# Side-chain swaps in an antibody against a MORN repeat protein

The surface this antibody Fv covers is a patch of β-strands and connecting loops on a MORN repeat protein from Bacteroidales. All structures and binding outcomes here are computed estimates, and none has been measured.

Target: MKSCTYTKDELGNDVAIYSNGFTFTGILNNSNPVKGTIKDDKGHLVYEGEIECDIYQYFQQYQKSGRTIKTKK

Starting Fv: VH: QVQLVESGPALVKPTQTLTLTCSFSGFSFDSDEVRLSWIRQPPGKALEWLALILGNDKKRYSSSLKTRLTISKDTSKSQVVLTMTNMDPVDTATYYCARMPRVAGDPEGRRGLWGRGTLVTVSS VL: QPVLTQPPSASGTPGQRVTISCSGSSSNIGEYVVSWYQQVPGTAPKLLIYGNIIRASGVPDRFSGSKSATSASLAISGLQSEDEADYYCAAVDSSLGGSKVFGGGTKLTVL

Structure prediction before any mutation:
């Protein structure tokens, strides 16, 4: 079971905070991440860019590798 | 090494303007990733937030005190300055400068750092 | 009167789990992230939790935060004598022009 809190940070920006402490900030469409930044529970960059698959796939890939997921450039 | 040091007068008379300086070192203060805040605590009482400033110069003030407060930065001196007008004995407190993390901020900012505080007594 | 309501005191014995509540409203905890601070008497406060559940760097995992509706809770498991301190919650309040507000604080005594 996944859980997610959609809330405002202390500056009033919209953020999604996941139960594992990962966060997303950026563009949301009906509470779905579209483009932005994913960080782990320590603030390390997981991914930044267009959200091209389910956000939990970014979490899973990062948790297995321990490395920032690169965008295609 | 990251440091925050508050400085200012220990004693202020009622109606005077208080000027407090937070000297910072060990980090860059030029983006919205870093914010410095002023918080005060009257003796034996709860914490009270006063104001914040971001490295890109965006500012926020306590709604109840906003007409009395001005926060600014002095890039050349690595300082943030708070002024508070029309001081009153109820403003007697320890004043803290603090660096607070943002949700989704940088890992180095996730530490949270407070200065030691400076006691300001307002008395005639 | 603090906008965020905390019990003025709490207590526990070493090894126990203690919770400290923070009651707010839809304009603060219901809308904005919660943070928690520890203040050992005579010292500056220290950040424990921000973003509702995220521990600040260096904070042991026996400290945890949670939020439900307009209330938040700080839990301390495996209570230790050095946990004796004052604890404050905080959140932004939209009804106060976006000001940050602190709870009144909870004095935790370790018996």
């Amino acid at each position: 079971m996944k859980s997610c809190t959609y809330t405002k940070d202390e500056l009033g920006n919209d953020v999604a905070i996941y139960s594992n402490g990962f966060t997303f900030t950026g563009i949301l469409n009906n509470s779905n991440p579209v483009k932005g930044t994913i960080k782990d529970d320590k603030g390390h960059l997981v991914y930044e860019g267009e959200i091209e698959c389910d956000i939990y796939q970014y979490f899973q890939q990062y948790q297995k590798s321990g490395r920032t997921i690169k965008t295609k450039k | 090494q990251v440091q925050l040091v508050e400085s200012g007068p220990a004693l202020v008379k009622p109606t005077q303007t208080l000027t407090l300086t937070c000297s910072f070192s060990g980090f860059s203060f030029d983006s919205d990733e870093v914010r410095l805040s002023w918080i005060r605590q009257p003796p034996g009482k709860a914490l009270e937030w006063l104001a914040l400033i971001l490295g890109n110069d965006k500012k926020r003030y306590s709604s109840s005190l906003k007409t009395r407060l001005t926060i600014s930065k002095d890039t050349s001196k690595s300082q943030v300055v708070l002024t508070m007008t029309n001081m009153d004995p109820v403003d007697t407190a320890t004043y803290y400068c603090a660096r607070m993390p943002r949700v989704a901020g940088d890992p180095e900012g996730r530490r949270g750092l407070w200065g030691r505080g400076t006691l300001v007594t307002v008395s005639s | 009167q603090p906008v965020l309501t905390q019990p003025p005191s709490a207590s526990g014995t070493p090894g126990q789990r203690v919770t400290i509540s923070c009651s707010g409203s839809s304009s603060n905890i219901g809308e904005y992230v919660v943070s928690w601070y520890q203040q050992v008497p005579g010292t500056a406060p220290k950040l424990l939790i921000y973003g509702n559940i995220i521990r600040a760097s260096g904070v042991p995992d026996r400290f945890s935060g949670s939020k439900s509706a307009t209330s938040a809770s700080l839990a301390i498991s495996g209570l230790q004598s050095e946990d004796e301190a004052d604890y404050y919650c905080a959140a932004v309040d939209s009804s106060l022009g976006g000001s940050k507000v602190f709870g009144g604080g909870t004095k935790l005594t370790v018996l």

Numbering runs sequentially along each chain. At the outset, both antibody chains surround the target's Glu10–Leu11 loop, light-chain CDR1 pairs with the preceding strand, and heavy-chain CDR3 reaches across to target Lys39–His44. Each trial is compared with the baseline, the best design so far.

## Trial 1: light-chain E31Y/I53M

Light-chain Glu31 makes backbone hydrogen bonds with target Thr7 and Lys8 and rests against Lys8, while light-chain Ile53 sits on target Ile17 and Ser19. With the swaps, predicted binding drops, and the baseline stays. The variant has no reliable pose, so we cannot tell whether the bulky ring or the more flexible methionine is responsible.

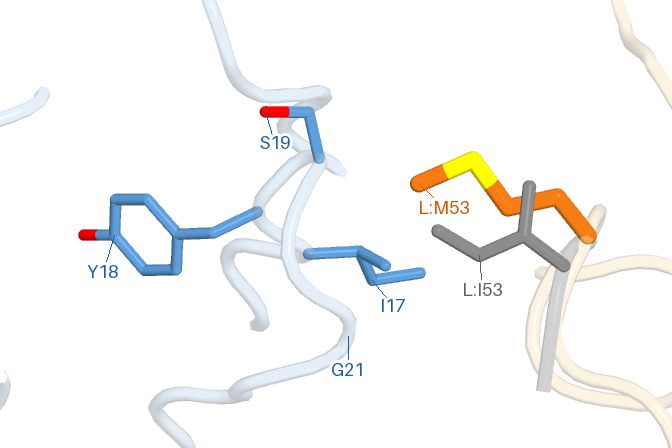
Light-chain I53M with target Ile17, Tyr18, Ser19 and Gly21; close-ups show the old side chain gray, the new one orange and target residues blue. Each close-up shows one of several predicted models, with close polar atoms joined by dashes; only those that persist from model to model count as bonds in the text.

## Trial 2: heavy-chain R35L/R102H

Heavy-chain Arg35 forms a salt bridge with target Glu10. Heavy-chain Arg102 forms one with target Asp9 and lies against Leu11. The prediction is much stronger binding, and both swaps enter the baseline.

Leu35 now meets target Leu11, and His102 meets Glu10 and Leu11. The arginine salt bridges are gone, as is that between light-chain Lys100 and target Glu10. Nonpolar packing here may be worth more than charge pairs that are costly to desolvate, though this trial cannot separate the swaps.

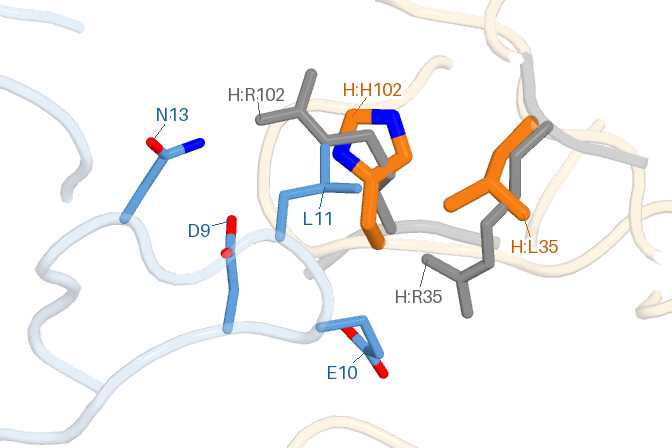
Heavy-chain R35L/R102H with target Asp9, Glu10, Leu11 and Asn13.

## Trial 3: heavy-chain S31T/light-chain E31V

Heavy-chain Ser31 has no persistent target contact, whereas light-chain Glu31 holds target Thr7 and Lys8. The outlook for binding is likely neutral, and neither swap is kept. Thr31 stays free of the target, and Val31 preserves the backbone bonds and the Lys8 packing. That suggests the glutamate's charge is dispensable.

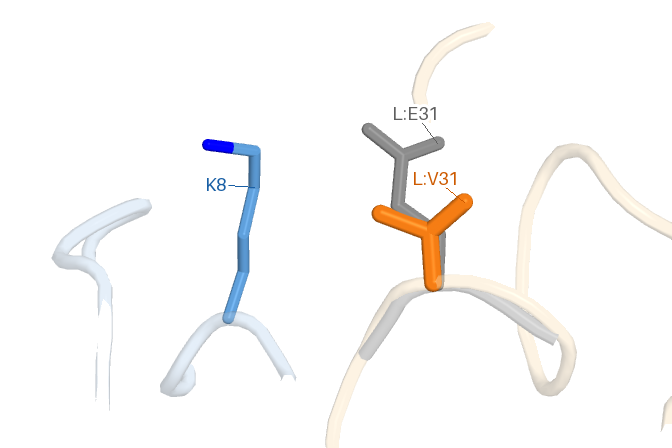
Light-chain E31V with target Lys8.

## Trial 4: heavy-chain L35F/light-chain V92I

Heavy-chain Leu35 contacts target Leu11, and light-chain Val92 contacts target Glu10. In the model, the pair appears to boost binding, and it becomes the baseline.

Phe35 spans both Glu10 and Leu11, while Ile92 stays on Glu10. Heavy-chain His102 gains a hydrogen bond to target Asp9, although heavy-chain Val103 leaves target Val15 and Thr23. The larger side chains plausibly fill the space around the loop better, with the credit undivided between them.

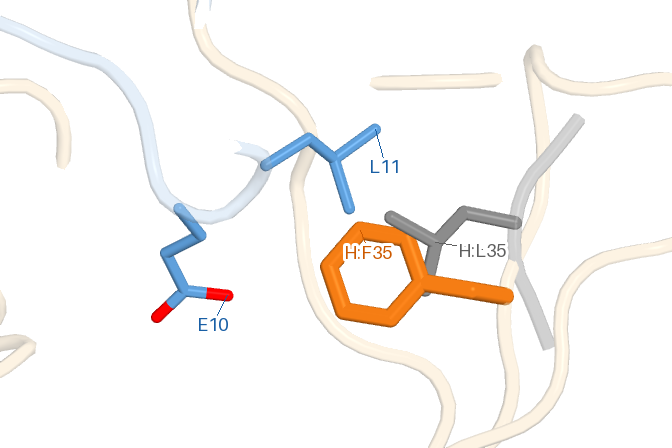
Heavy-chain L35F with target Glu10 and Leu11.

## Trial 5: heavy-chain A104E/light-chain Y32D

Heavy-chain Ala104 hydrogen-bonds to target Lys39 through its backbone, and light-chain Tyr32 lies along target Lys8. Modelled binding falls sharply, so the baseline stands. No dependable pose emerges. Acids near lysines look attractive, but glutamate may crowd the target's strands, and aspartate gives up the ring that supports the lysine's aliphatic stem.

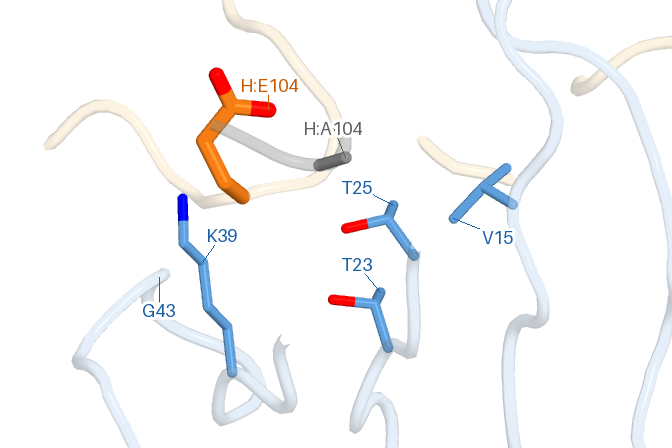
Heavy-chain A104E, laid onto the baseline pose, with target Val15, Thr23, Thr25, Lys39 and Gly43.

## Trial 6: heavy-chain F35M/light-chain V33N

Heavy-chain Phe35 covers target Glu10 and Leu11. Light-chain Val33 makes backbone bonds with target Thr7 and Lys8 and nestles against Thr7 and Asp9. The predicted result is far weaker binding, and the swaps are dropped. The complex cannot be placed with confidence. Valine favors an extended backbone, so asparagine might unsettle the strand pairing, but losing the phenylalanine could also matter.

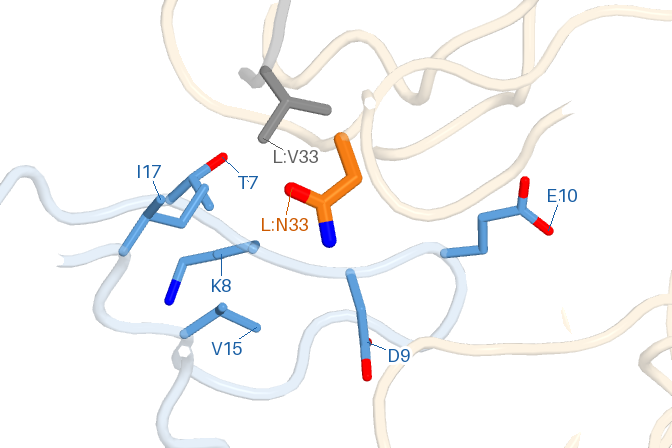
Light-chain V33N with target Thr7, Lys8, Asp9, Glu10, Val15 and Ile17.

## Trial 7: light-chain Y50N

Light-chain Tyr50, a framework residue, only grazes target Asp41. Binding looks likely to be unchanged in the model, and the baseline keeps tyrosine. Asn50 hydrogen-bonds to target Glu10, which heavy-chain Val103 also now touches. The new bond may simply replace one that the glutamate would make with water.

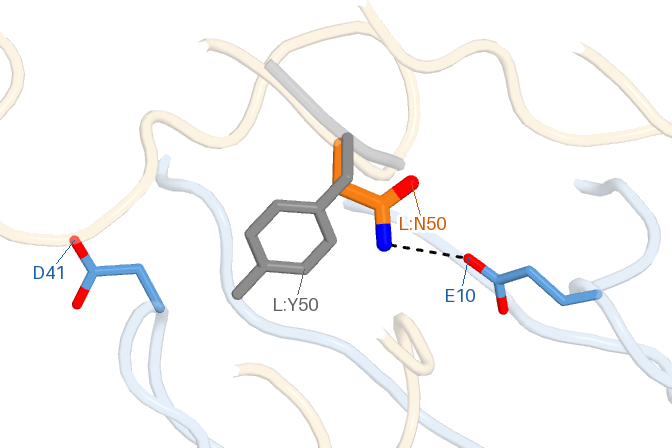
Light-chain Y50N with target Glu10 and Asp41.

## Trial 8: heavy-chain L54I/R60H

Heavy-chain Leu54 leans on target Leu11, and heavy-chain Arg60 hydrogen-bonds to the backbone of target Glu10 and Leu11. The swaps appear to compromise predicted binding and are not kept. Ile54 still touches Leu11, but His60 makes no lasting contact. The likelier cause is that histidine lacks the reach to cap the loop's backbone.

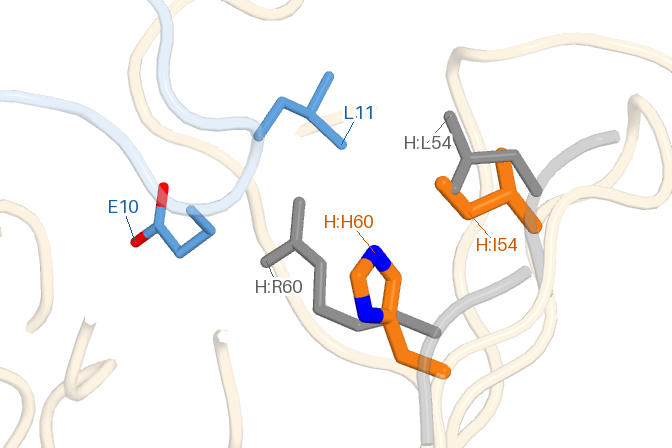
Heavy-chain L54I/R60H with target Glu10 and Leu11.

## Trial 9: heavy-chain P101H/light-chain I53R

Heavy-chain Pro101 skims target Glu10, and light-chain Ile53 rests on target Ile17 and Ser19. Computed binding drops steeply, leaving the baseline in place.

His101 remains marginal, and Arg53 merely brushes target Gly21. Heavy-chain Pro107 loses target Gly43 and His44, heavy-chain Arg110 loses its bond to target Thr23, and heavy-chain Glu33 comes near the like-charged target Glu48. Arginine probably suits the Ile17 patch poorly, and removing proline may also reshape heavy-chain CDR3.

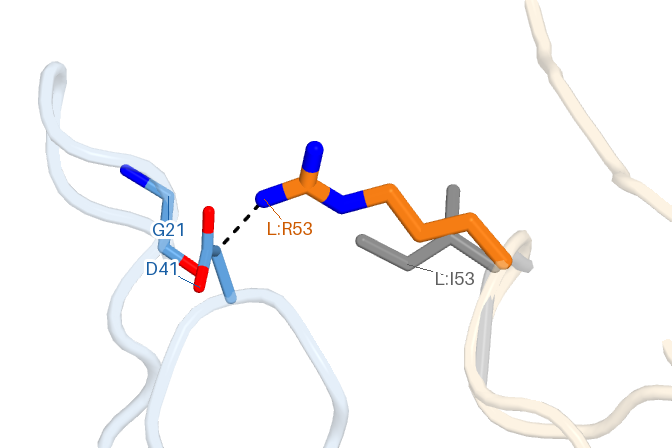
Light-chain I53R with target Gly21 and Asp41, the old binder laid onto the new pose.

## Trial 10: heavy-chain P107W/R110T

Heavy-chain Pro107 sits on target Gly43 and His44. Heavy-chain Arg110 hydrogen-bonds to target Thr23 and the backbone of Asp40 and Asp41, and lies across Lys42 and Gly43. The prediction is reduced binding, so the baseline holds. Trp107 covers Lys42 through His44, but Thr110 falls out of contact. Broader packing apparently cannot make up for the arginine's hydrogen bonds.

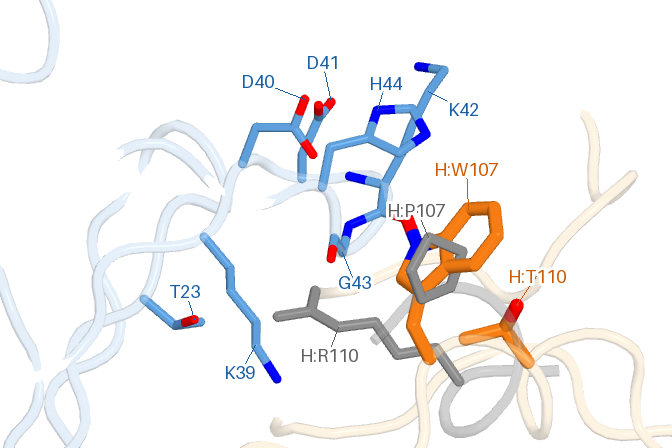
Heavy-chain P107W/R110T with target Thr23 and Lys39 through His44.

## Trial 11: heavy-chain A104G

Heavy-chain Ala104 engages target Lys39 through its backbone. The predicted effect is about neutral, and alanine stays. Gly104 keeps that bond, while heavy-chain Val103 picks up target Val15 and Ile17 and heavy-chain His102 loses its bond to target Asp9. The methyl group seems to contribute little.

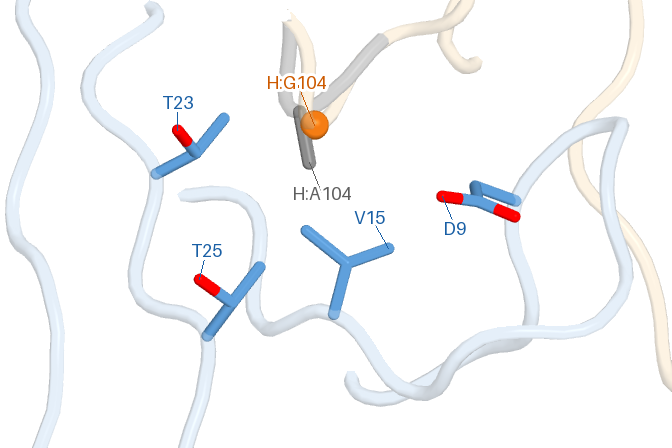
Heavy-chain A104G with target Asp9, Val15, Thr23 and Thr25.

## Trial 12: light-chain I92R

Light-chain Ile92 abuts target Glu10. In the model this swap appears neutral, and it is not carried forward. Arg92 retains the packing and adds a hydrogen bond to the Glu10 backbone, without a salt bridge. Heavy-chain His102 loses its bond to target Asp9, so the changes may cancel.

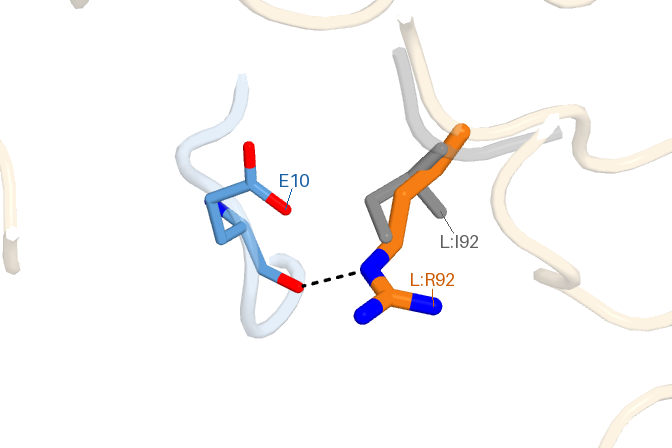
Light-chain I92R with target Glu10.

## Trial 13: heavy-chain D32F/light-chain V33H

Heavy-chain Asp32 is at the fringe of target Leu11, while light-chain Val33 runs alongside target Thr7 to Asp9. Predicted binding falls a long way, and the baseline is retained. There is no trustworthy pose to inspect. Together with trial 6, this suggests Val33 is hard to replace, although each replacement came with another swap.

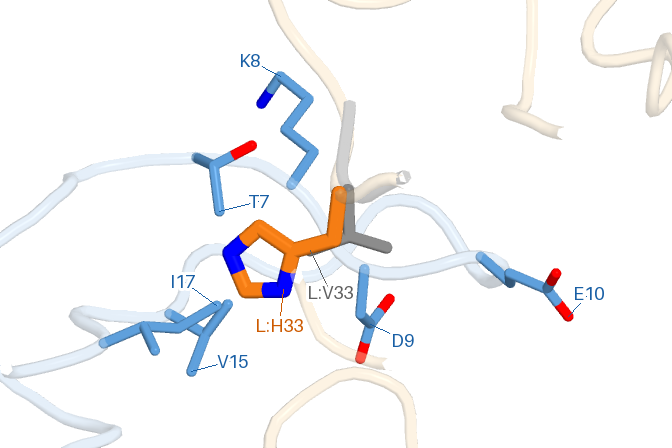
Light-chain V33H, laid onto the baseline pose, with target Thr7, Lys8, Asp9, Glu10, Val15 and Ile17.

## Trial 14: heavy-chain H102R

Heavy-chain His102 hydrogen-bonds to target Asp9 and touches Asp9 and Leu11. The prediction is enhanced binding, and arginine returns to the baseline.

Arg102 lies on Leu11 without recovering its original salt bridge, and neighboring Val103 gains target Val15 and Ile17. Better seating of CDR3 might help, but similar Val103 contacts brought no gain in trial 11, so the contacts do not fully explain this. The result hints that position 35 drove trial 2, though the surroundings have since changed.

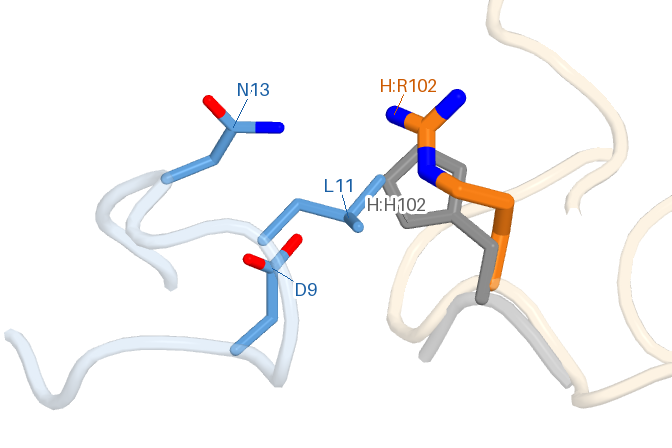
Heavy-chain H102R with target Asp9, Leu11 and Asn13.

## Trial 15: heavy-chain D106K/light-chain G51K

Heavy-chain Asp106 lightly touches target Lys39 and Gly43, and light-chain Gly51 just reaches target Ile17. The predicted outlook is strongly negative, and the swaps are discarded.

The pose shifts, with Lys106 against Gly43 and Lys51 scarcely touching Ile17. Salt bridges form from heavy-chain Glu33 to target Lys39 and heavy-chain Arg102 to target Asp9. However, heavy-chain Phe35 loses target Leu11, and heavy-chain Arg60 loses the target's Glu10 backbone. The added bulk and charge probably displace the Fv from its better fit.

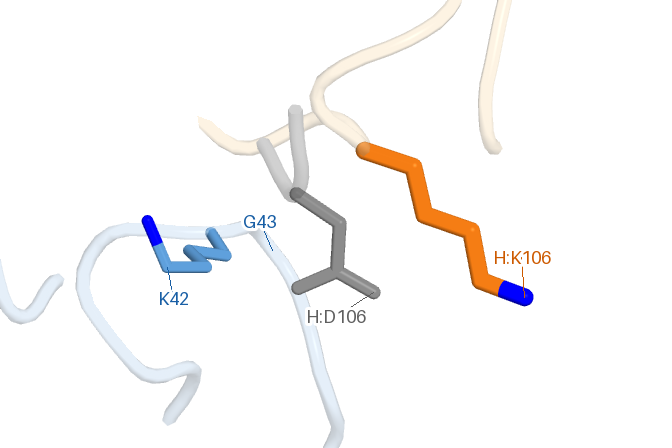
Heavy-chain D106K with target Lys42 and Gly43, the old binder laid onto the new pose.

## The best design

The trial 14 design is best overall, with a confidently modelled interface and far better predicted binding than the start. Its net changes are heavy-chain R35F and light-chain V92I.

Final Fv: VH: QVQLVESGPALVKPTQTLTLTCSFSGFSFDSDEVFLSWIRQPPGKALEWLALILGNDKKRYSSSLKTRLTISKDTSKSQVVLTMTNMDPVDTATYYCARMPRVAGDPEGRRGLWGRGTLVTVSS VL: QPVLTQPPSASGTPGQRVTISCSGSSSNIGEYVVSWYQQVPGTAPKLLIYGNIIRASGVPDRFSGSKSATSASLAISGLQSEDEADYYCAAIDSSLGGSKVFGGGTKLTVL

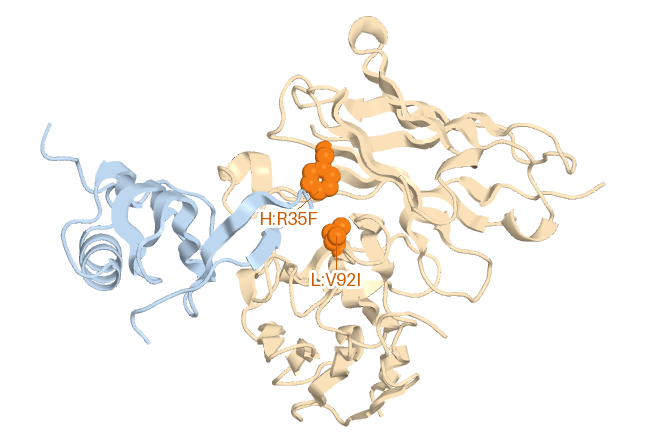
The final complex, target pale blue and binder pale orange, with side chains that differ from the start as orange spheres.

## What this target wants

The predictions favor a largely nonpolar cradle for target Glu10 and Leu11: an aromatic at heavy-chain 35, leucines at heavy-chain 52 and 54, and arginine at heavy-chain 102 lying against Leu11. Light-chain 92 accepts isoleucine or arginine, and light-chain Lys100 pairs with Glu10. Long hydrogen-bond donors, heavy-chain Arg60 and Arg110, suit the backbone of the target's loops.

Along the strands, the models favor light-chain Val33 pairing with target Lys8, light-chain Tyr32 packing against it, heavy-chain Val103 and light-chain Ile53 on target Ile17, and a small residue at heavy-chain 104.

They argue against shortening the arginines at 60 and 110, replacing light-chain Val33 with polar residues, or crowding the Ile17 patch with charge, although that evidence comes from paired swaps. An extra salt bridge or hydrogen bond does not by itself predict better binding.